# A nanobody interface on a Tepidibacillus KOW domain-containing protein

The nanobody covers a patch of β-strand and an adjoining loop on a KOW domain-containing protein from Tepidibacillus, where hydrophobic side chains lie among charged ones and exposed backbone groups. All structures and binding outcomes described here come from prediction, and none has been measured.

Target sequence: MIKEQPLLNIGEIVEILTGREKGKYGVIIGKENDRYIFIADGDKRKFDQPKRKNIRHIRATGYISKEIVDSLDKNGKVTNAKLRYVLQDYLSNRLPLDEEKGE

Starting nanobody sequence: QVQLVESGGGLVQAGGSLRLSCAASGSIFSIHPMGWYRQAPGKQRDFLAVIMPGGSTDYADSVKGRFTISRDNAKNTAYLQMNSLKVEDTAVYYCAAIGFGSYGKDYWGQGTQVTVSS

Co-folded model of the target and the binder:
Amino acid sequence: MIKEQPLLNIGEIVEILTGREKGKYGVIIGKENDRYIFIADGDKRKFDQPKRKNIRHIRATGYISKEIVDSLDKNGKVTNAKLRYVLQDYLSNRLPLDEEKGE
Amino acid sequence: QVQLVESGGGLVQAGGSLRLSCAASGSIFSIHPMGWYRQAPGKQRDFLAVIMPGGSTDYADSVKGRFTISRDNAKNTAYLQMNSLKVEDTAVYYCAAIGFGSYGKDYWGQGTQVTVSS
């Protein structure tokens, strides 16, 4: 059986898997090619200074923010406040992992 | 619509320097990452450097310390300063503007030849 990687989409929230920001999240705002993407979070990685990342160093969450996609497609940009809001909202509302679940 | 035109290529001796320019026609230059790539005959196109709209940069290890990317948003132009050139730097050099979003287009120049002689 061939394992397929999830498609990487503009507006998708991703987890960073390596480096100084391991475990942090960002939003895909652009694709350079099949191997490299641009990620922003509206904080350290503002929209006008995204980070170029190899896709092997990120994990797609599957969550695509329509608000980010619409802003990029209509305006060619997205505000840093919107990036922060979308990420904060995602992290606050994702299904909780019951890390202290009784056995 | 955006067109990119590279200039500044040519013949240079090893150890020499060249500055490439990439002039963009169009009003959207200031919101695009600008990149430089090269392709030698029989080889794949290689990434060299990228500069973000806000000025942050990334470089391929093979050129770090020798090449410097810059941009002048008022002139809609990106530059690649190439120092300490080697024969293996011989290639066609391309600039690119990378579009954001689902419908963002990537734009490529037609390339400029750089030939480094020993």
């Amino acid at each position: 059986m061939i394992k397929e990687q999830p498609l990487l989409n503009i507006g998708e929230i991703v987890e960073i898997l390596t480096g100084r920001e391991k475990g942090k999240y960002g939003v895909i705002i652009g694709k350079e090619n099949d191997r490299y993407i641009f990620i922003a979070d509206g904080d350290k990685r503002k929209f006008d200074q995204p980070k170029r990342k190899n896709i092997r160093h990120i994990r797609a969450t599957g969550y695509i923010s329509k608000e980010i996609v619409d802003s990029l497609d209509k305006n060619g940009k997205v505000t840093n406040a919107k990036l922060r809001y979308v990420l904060q909202d995602y992290l606050s509302n994702r299904l909780p992992l019951d890390e202290e679940k009784g056995e | 619509q955006v067109q990119l035109v590279e200039s500044g290529g040519g013949l240079v001796q090893a150890g020499g320097s060249l500055r490439l320019s990439c002039a963009a026609s169009g009003s959207i230059f200031s919101i695009h990452p600008m990149g430089w790539y090269r392709q030698a005959p029989g080889k794949q196109r290689d990434f060299l450097a990228v500069i973000m709209p806000g000025g942050s940069t990334d470089y391929a290890d093979s050129v770090k310390g020798r090449f410097t990317i810059s941009r002048d948003n008022a002139k809609n132009t990106a530059y690649l300063q190439m120092n300490s050139l080697k024969v293996e730097d011989t290639a066609v050099y391309y600039c690119a503007a990378i579009g954001f979003g689902s419908y963002g287009k990537d734009y490529w120049g037609q390339g400029t030849q750089v030939t480094v002689s020993s």

Residues are numbered sequentially along each chain, without an antibody numbering scheme. Mutations always refer to the binder. Each candidate is built on and compared with the parent sequence, the best design up to that point.

In the starting model, binder CDR2 lies along the target loop at D48, Q49 and P50, while CDR3 covers target I29, G30, F38 and F47. From the framework, binder Y37 hydrogen-bonds to target E32, and binder F47 rests against target R52.

## The CDR2 turn and the CDR3 loop

Think of G54T/S56A as a large downgrade to predicted binding. In the parent, the backbone of binder G54 hydrogen-bonds to the target's D48 backbone and to Q49, and binder S56 lies against Q49. The candidate has no reliably placed complex. A β-branched threonine may distort a turn suited to glycine, although the loss of the serine hydroxyl could also contribute.

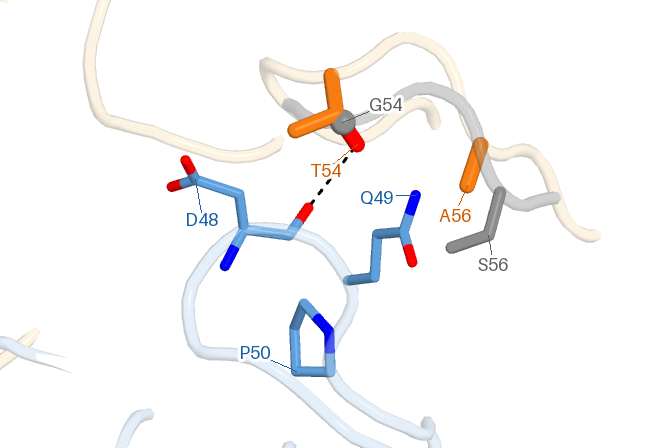
G54T/S56A near target D48, Q49 and P50, with old side chains in gray, new ones in orange and target residues in blue. Only one of the repeated predictions is pictured each time, with dashes for its possible hydrogen bonds; the description keeps to bonds found in a majority of the models.

It would seem that F100K/G101S/S102R/Y103E leaves predicted affinity much lower. This CDR3 segment originally sets F100 against target I29, G30, F38 and F47, pairs the G101 backbone with target I29, and reaches target D73 through S102 and Y103. No convincing binding mode remains. Lysine is a poor chemical match for the hydrophobic patch, but no single mutation can be blamed.

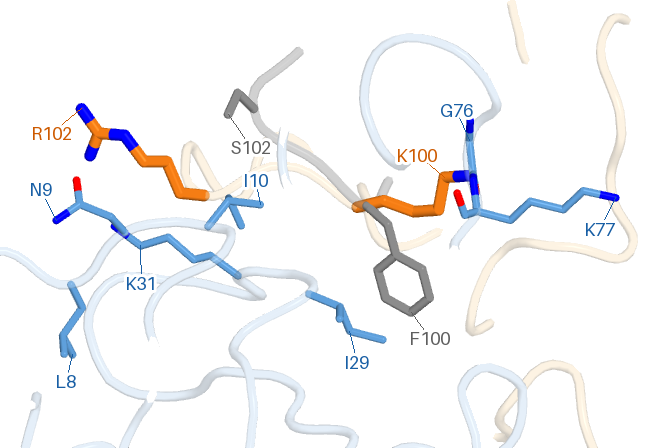
F100K and S102R, overlaid on the parent's pose, near target I10, I29, K31 and G76.

The modelled grip of the I98S variant on the target loosens. Binder I98 in CDR3 lies against target E32 and F38, whereas serine reaches only F38. A small polar side chain probably covers the aromatic ring less well than isoleucine does.

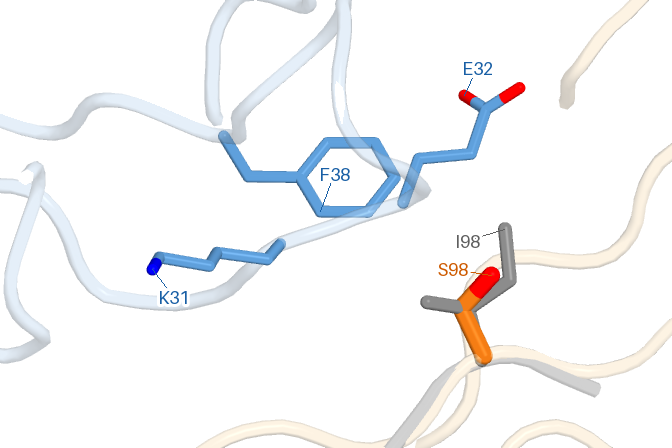
I98S beside target K31, E32 and F38.

I98V/S102A amounts to a severe downgrade in computed binding. Valine shortens the side chain facing target E32 and F38, and alanine replaces the serine whose backbone bonds to target D73. The candidate cannot be placed with confidence, so contacts do not explain why such modest changes cost so much.

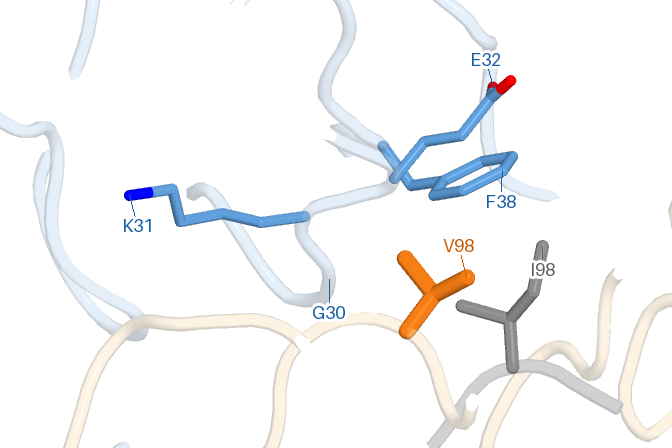
I98V beside target G30, K31, E32 and F38.

## Contacts around target P50 and R52

M52H/S102F appears to leave predicted affinity far lower. In the parent, binder M52 in CDR2 spreads over target F38, Q49 and P50, and binder S102 bonds to target D73. The candidate yields no dependable complex. Histidine is more rigid and polar than methionine and may fit poorly, but the bulky phenylalanine in CDR3 is also a possible cause.

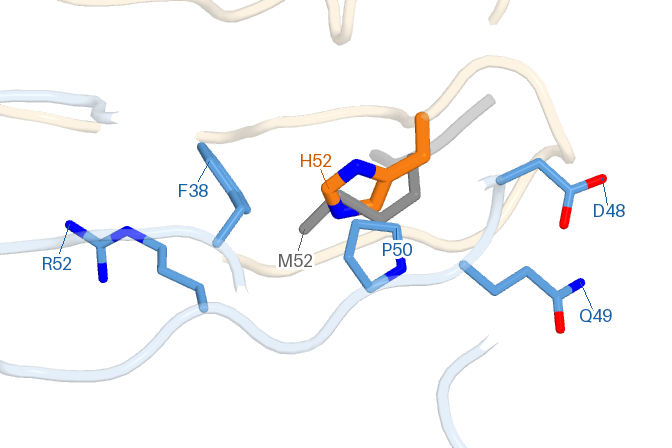
M52H among target F38, Q49, P50 and R52.

The predicted grip of the S56R/D58Y variant loosens sharply. Binder S56 originally touches target Q49, and binder D58 forms a salt bridge with target R52. The new arrangement is too uncertain to interpret. Removing the acid while adding an arginine to CDR2 is plausibly unfavorable opposite a positively charged residue.

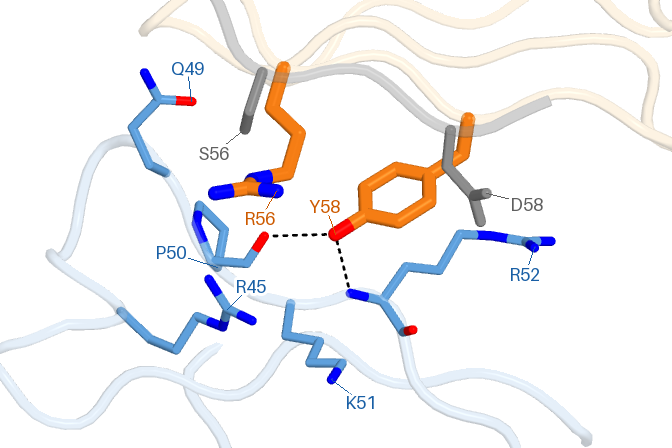
S56R/D58Y near target Q49, P50, K51 and R52.

Think of M52A as a downgrade to modelled binding. Methionine's packing on target F38, Q49 and P50 gives way to glancing contacts with target D48, Q49 and P50. The likely cost is the space left beside F38, which nothing else in this candidate fills.

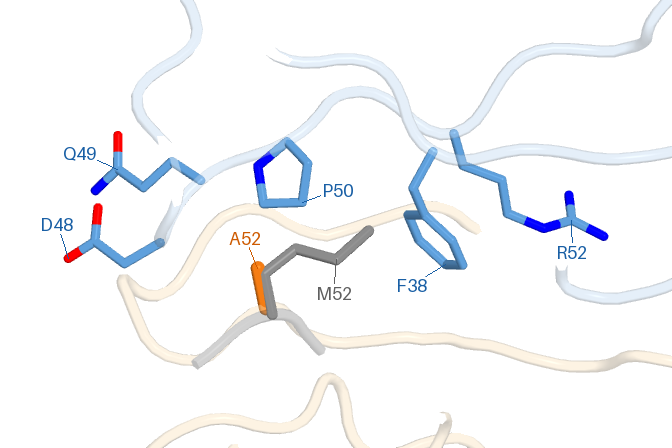
M52A beside target F38, D48, Q49 and P50.

## The surface around target F38 and I29

It would seem that D58S/F100H/G101S/S102K leaves computed affinity far lower. The candidate removes the acid paired with target R52, puts a more polar ring at the hydrophobic patch, and alters the residues whose backbones bond to target I29 and D73. No trustworthy complex emerges, and these effects cannot be separated.

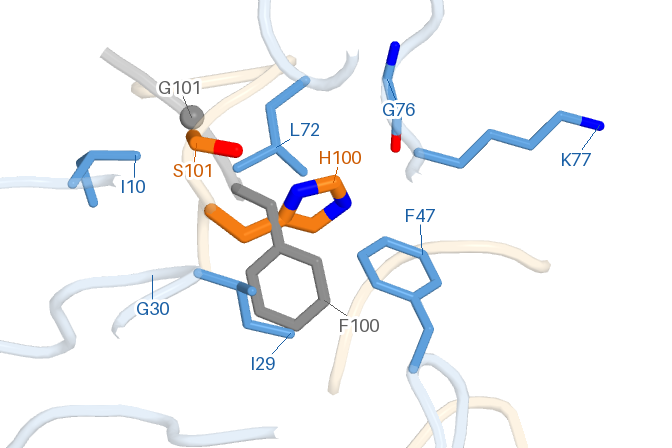
F100H and G101S, overlaid on the parent's pose, near target I29, G30, F47 and L72.

The modelled grip of the M52P/I98V/G101N/S102N variant weakens. Binder P52 retains only target P50 and binder V98 only target E32, so both leave target F38, which binder V50 now meets. Binder P53 loses target D48. In CDR3, N101 gives up the backbone bond to target I29 and merely grazes K31, while N102 trades target D73 for I10. The new contacts apparently do not repay the lost packing and backbone pairing.

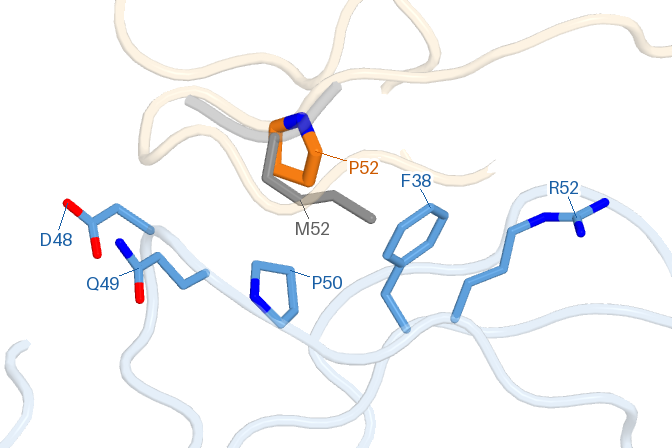
M52P beside target F38, D48, Q49 and P50.

Think of P33L/M52A/F100M/S102N as an upgrade to predicted binding. Binder P33 in CDR1 has no stable contact, but leucine reaches target F38, as does the unchanged binder V50. Binder A52 keeps target P50, and M100 covers target I29 and F47 while releasing G30 and F38. Binder N102 loses the bond to target D73, and P53 leaves target D48.

M52A is unfavorable alone, so its context matters. One reading is that leucine takes over the packing on target F38 in the room that alanine provides, though no candidate isolates this effect. All four mutations enter the parent sequence.

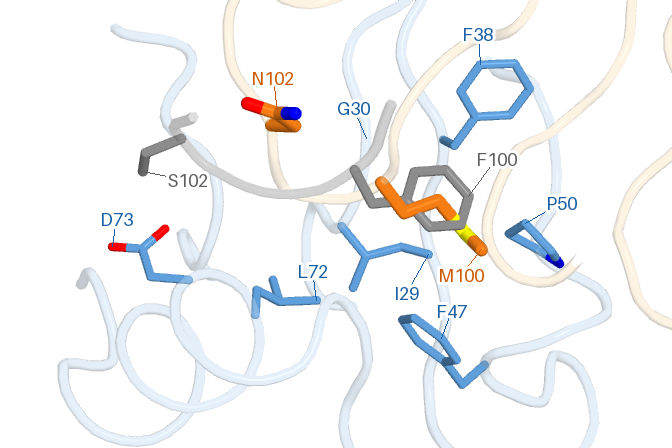
F100M and S102N near target I29, F38, F47 and D73.

I31L/G101N seems to leave predicted affinity much lower. In the parent, binder I31 in CDR1 only brushes target G76, while binder G101 pairs with the target's I29 backbone. The candidate has no well-defined placement. G101N is the likelier cause, since it also accompanies the loss of that bond in M52P/I98V/G101N/S102N, but I31L is not tested alone.

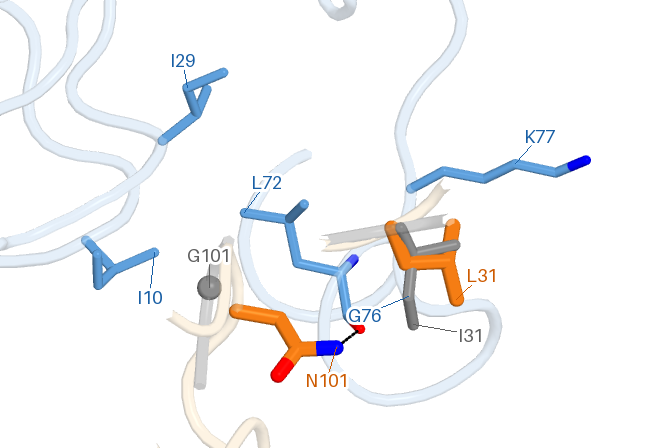
I31L/G101N near target I10, I29, L72 and G76.

## CDR3 along the target strand, and the CDR2 edge

The computed grip of the K105P variant on the target tightens. Binder K105 in CDR3 makes no lasting contact, and proline only skims target E32, so the main changes lie elsewhere. Binder N102 gains a backbone hydrogen bond with the target's K31 backbone, Y103 meets target N33, and M100 extends to target P50. Binder G54 loses its bond to target Q49, and I98 leaves target E32. Proline restricts backbone rotation and may hold CDR3 in a shape that pairs with the strand. K105P is carried forward.

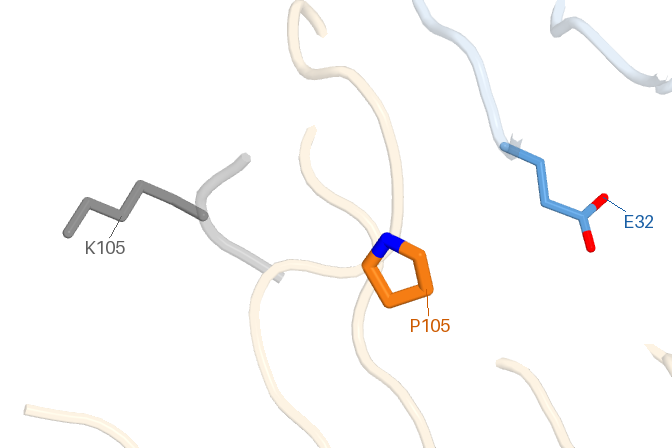
K105P beside target E32, with the previous binder overlaid on the new pose.

Think of G55K as a neutral mutation for predicted binding. Glycine and lysine both barely reach target D48 from this CDR2 position, and no salt bridge forms. Binder Y103 shifts to target I10, giving up its packing on target N33 and a hydrogen bond to target D34, with no evident net effect. The parent sequence keeps G55.

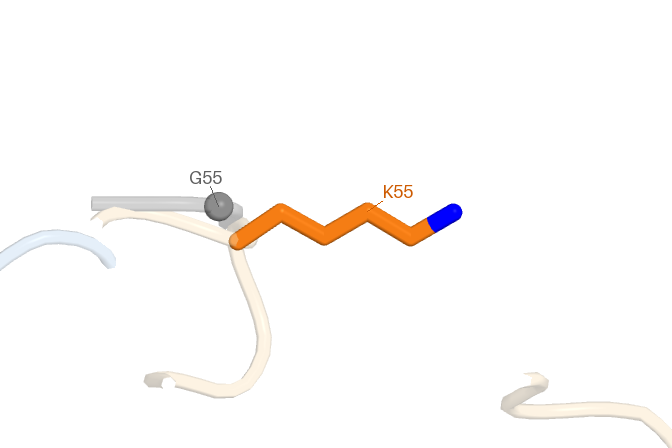
G55K, with no target residue close enough to be drawn.

It would seem that G101Y leaves modelled affinity far lower. Tyrosine packs against target L72 and G76, but the backbone bond to target I29 disappears. Binder G54 regains its bond to target Q49, and Y103 loses target N33 and D34, a loss that G55K tolerates. The backbone pairing therefore looks more valuable than the added packing. Glycine may be needed for this close approach, consistent with the poorer predictions for every candidate carrying serine or asparagine here.

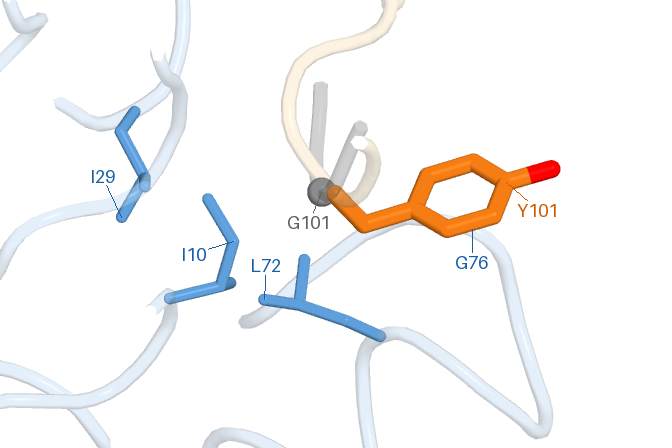
G101Y among target I10, I29, L72 and G76.

The predicted grip of the N102R/D106N variant tightens. Binder R102 keeps the backbone pairing with target K31, and position 106 in CDR3 has no persistent contact as either residue. The contacts do not account for the gain. Both mutations make the binder more positive, which might suit target acids such as E32 and D34, but their contributions are unresolved. Both enter the parent sequence.

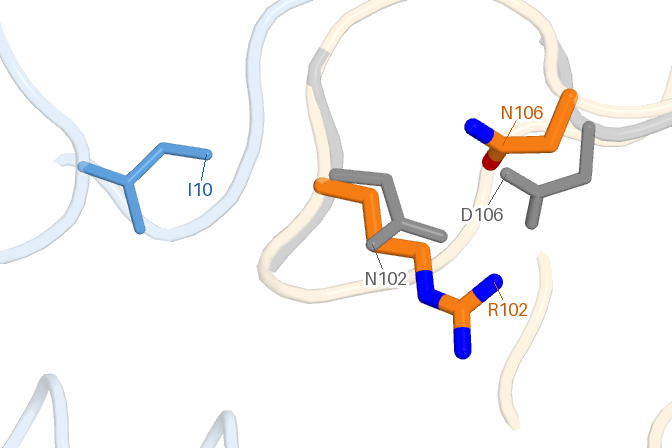
N102R/D106N with target I10.

P105G amounts to a large downgrade in computed binding. Proline's faint contact with target E32 vanishes, and the interface shifts. Binder L33 gains target P50, and binder Y37 and I98 pack against target E32. In CDR2, however, A52 leaves target P50, S56 loses a hydrogen bond to that residue's backbone, and D58 no longer packs against target R52. As proline outperforms both lysine and glycine here, backbone restraint is a plausible explanation. The parent sequence keeps P105.

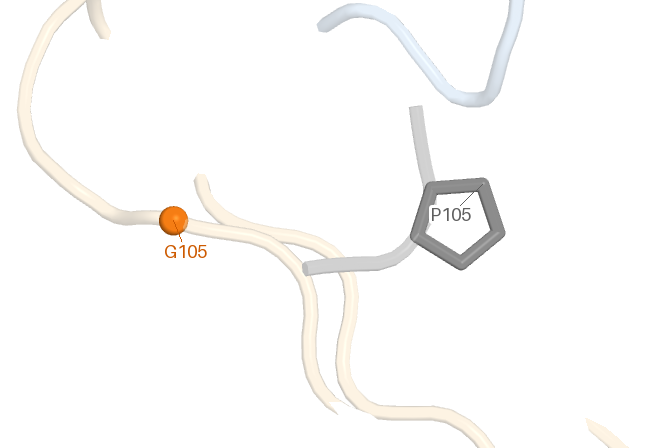
P105G, with the previous binder overlaid on the new pose and no target residue close enough to be drawn.

## The assembled interface

The best design carries P33L/M52A/F100M/S102R/K105P/D106N. It is predicted to bind far better than the starting nanobody, and its interface is modelled with confidence.

Final nanobody sequence: QVQLVESGGGLVQAGGSLRLSCAASGSIFSIHLMGWYRQAPGKQRDFLAVIAPGGSTDYADSVKGRFTISRDNAKNTAYLQMNSLKVEDTAVYYCAAIGMGRYGPNYWGQGTQVTVSS

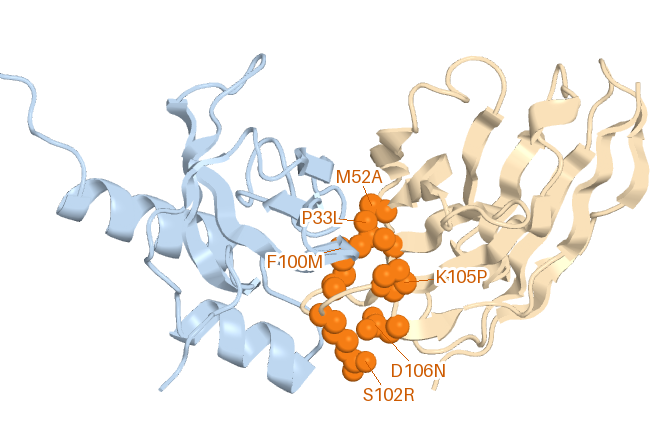
The whole final complex, with the target in pale blue, the binder in pale orange and side chains that differ from the start as orange spheres.

The predictions favor hydrophobic cover for the center of the site. Binder L33, V50 and I98 surround target F38, A52 rests on target P50, and M100 spans target I29, F47 and P50. Isoleucine is preferred at binder position 98, and alanine at 52 is favored only as part of the combination that includes L33.

Along the strand, the models favor backbone pairing. Binder G101 bonds to target I29, R102 and G104 bond to target K31, and Y103 lies against K31. Glycine at 101 and proline at 105 appear to support this arrangement, while the benefit of R102 and N106 is seen only for the pair.

At the rim, the favored design keeps binder G54 against the backbone of target D48, the S56 hydrogen bond to target P50, and the Y37 hydrogen bond to target E32. Target R52 is met by the aromatic binder F47 and the acidic D58. The predictions argue against adding a side chain at binder position 101, putting glycine at 105, or shrinking 52 or 98 without compensating packing. With less certainty, since the mutations come in groups, they also disfavor threonine at 54, a polar or charged residue at 100, and loss of the acid at 58.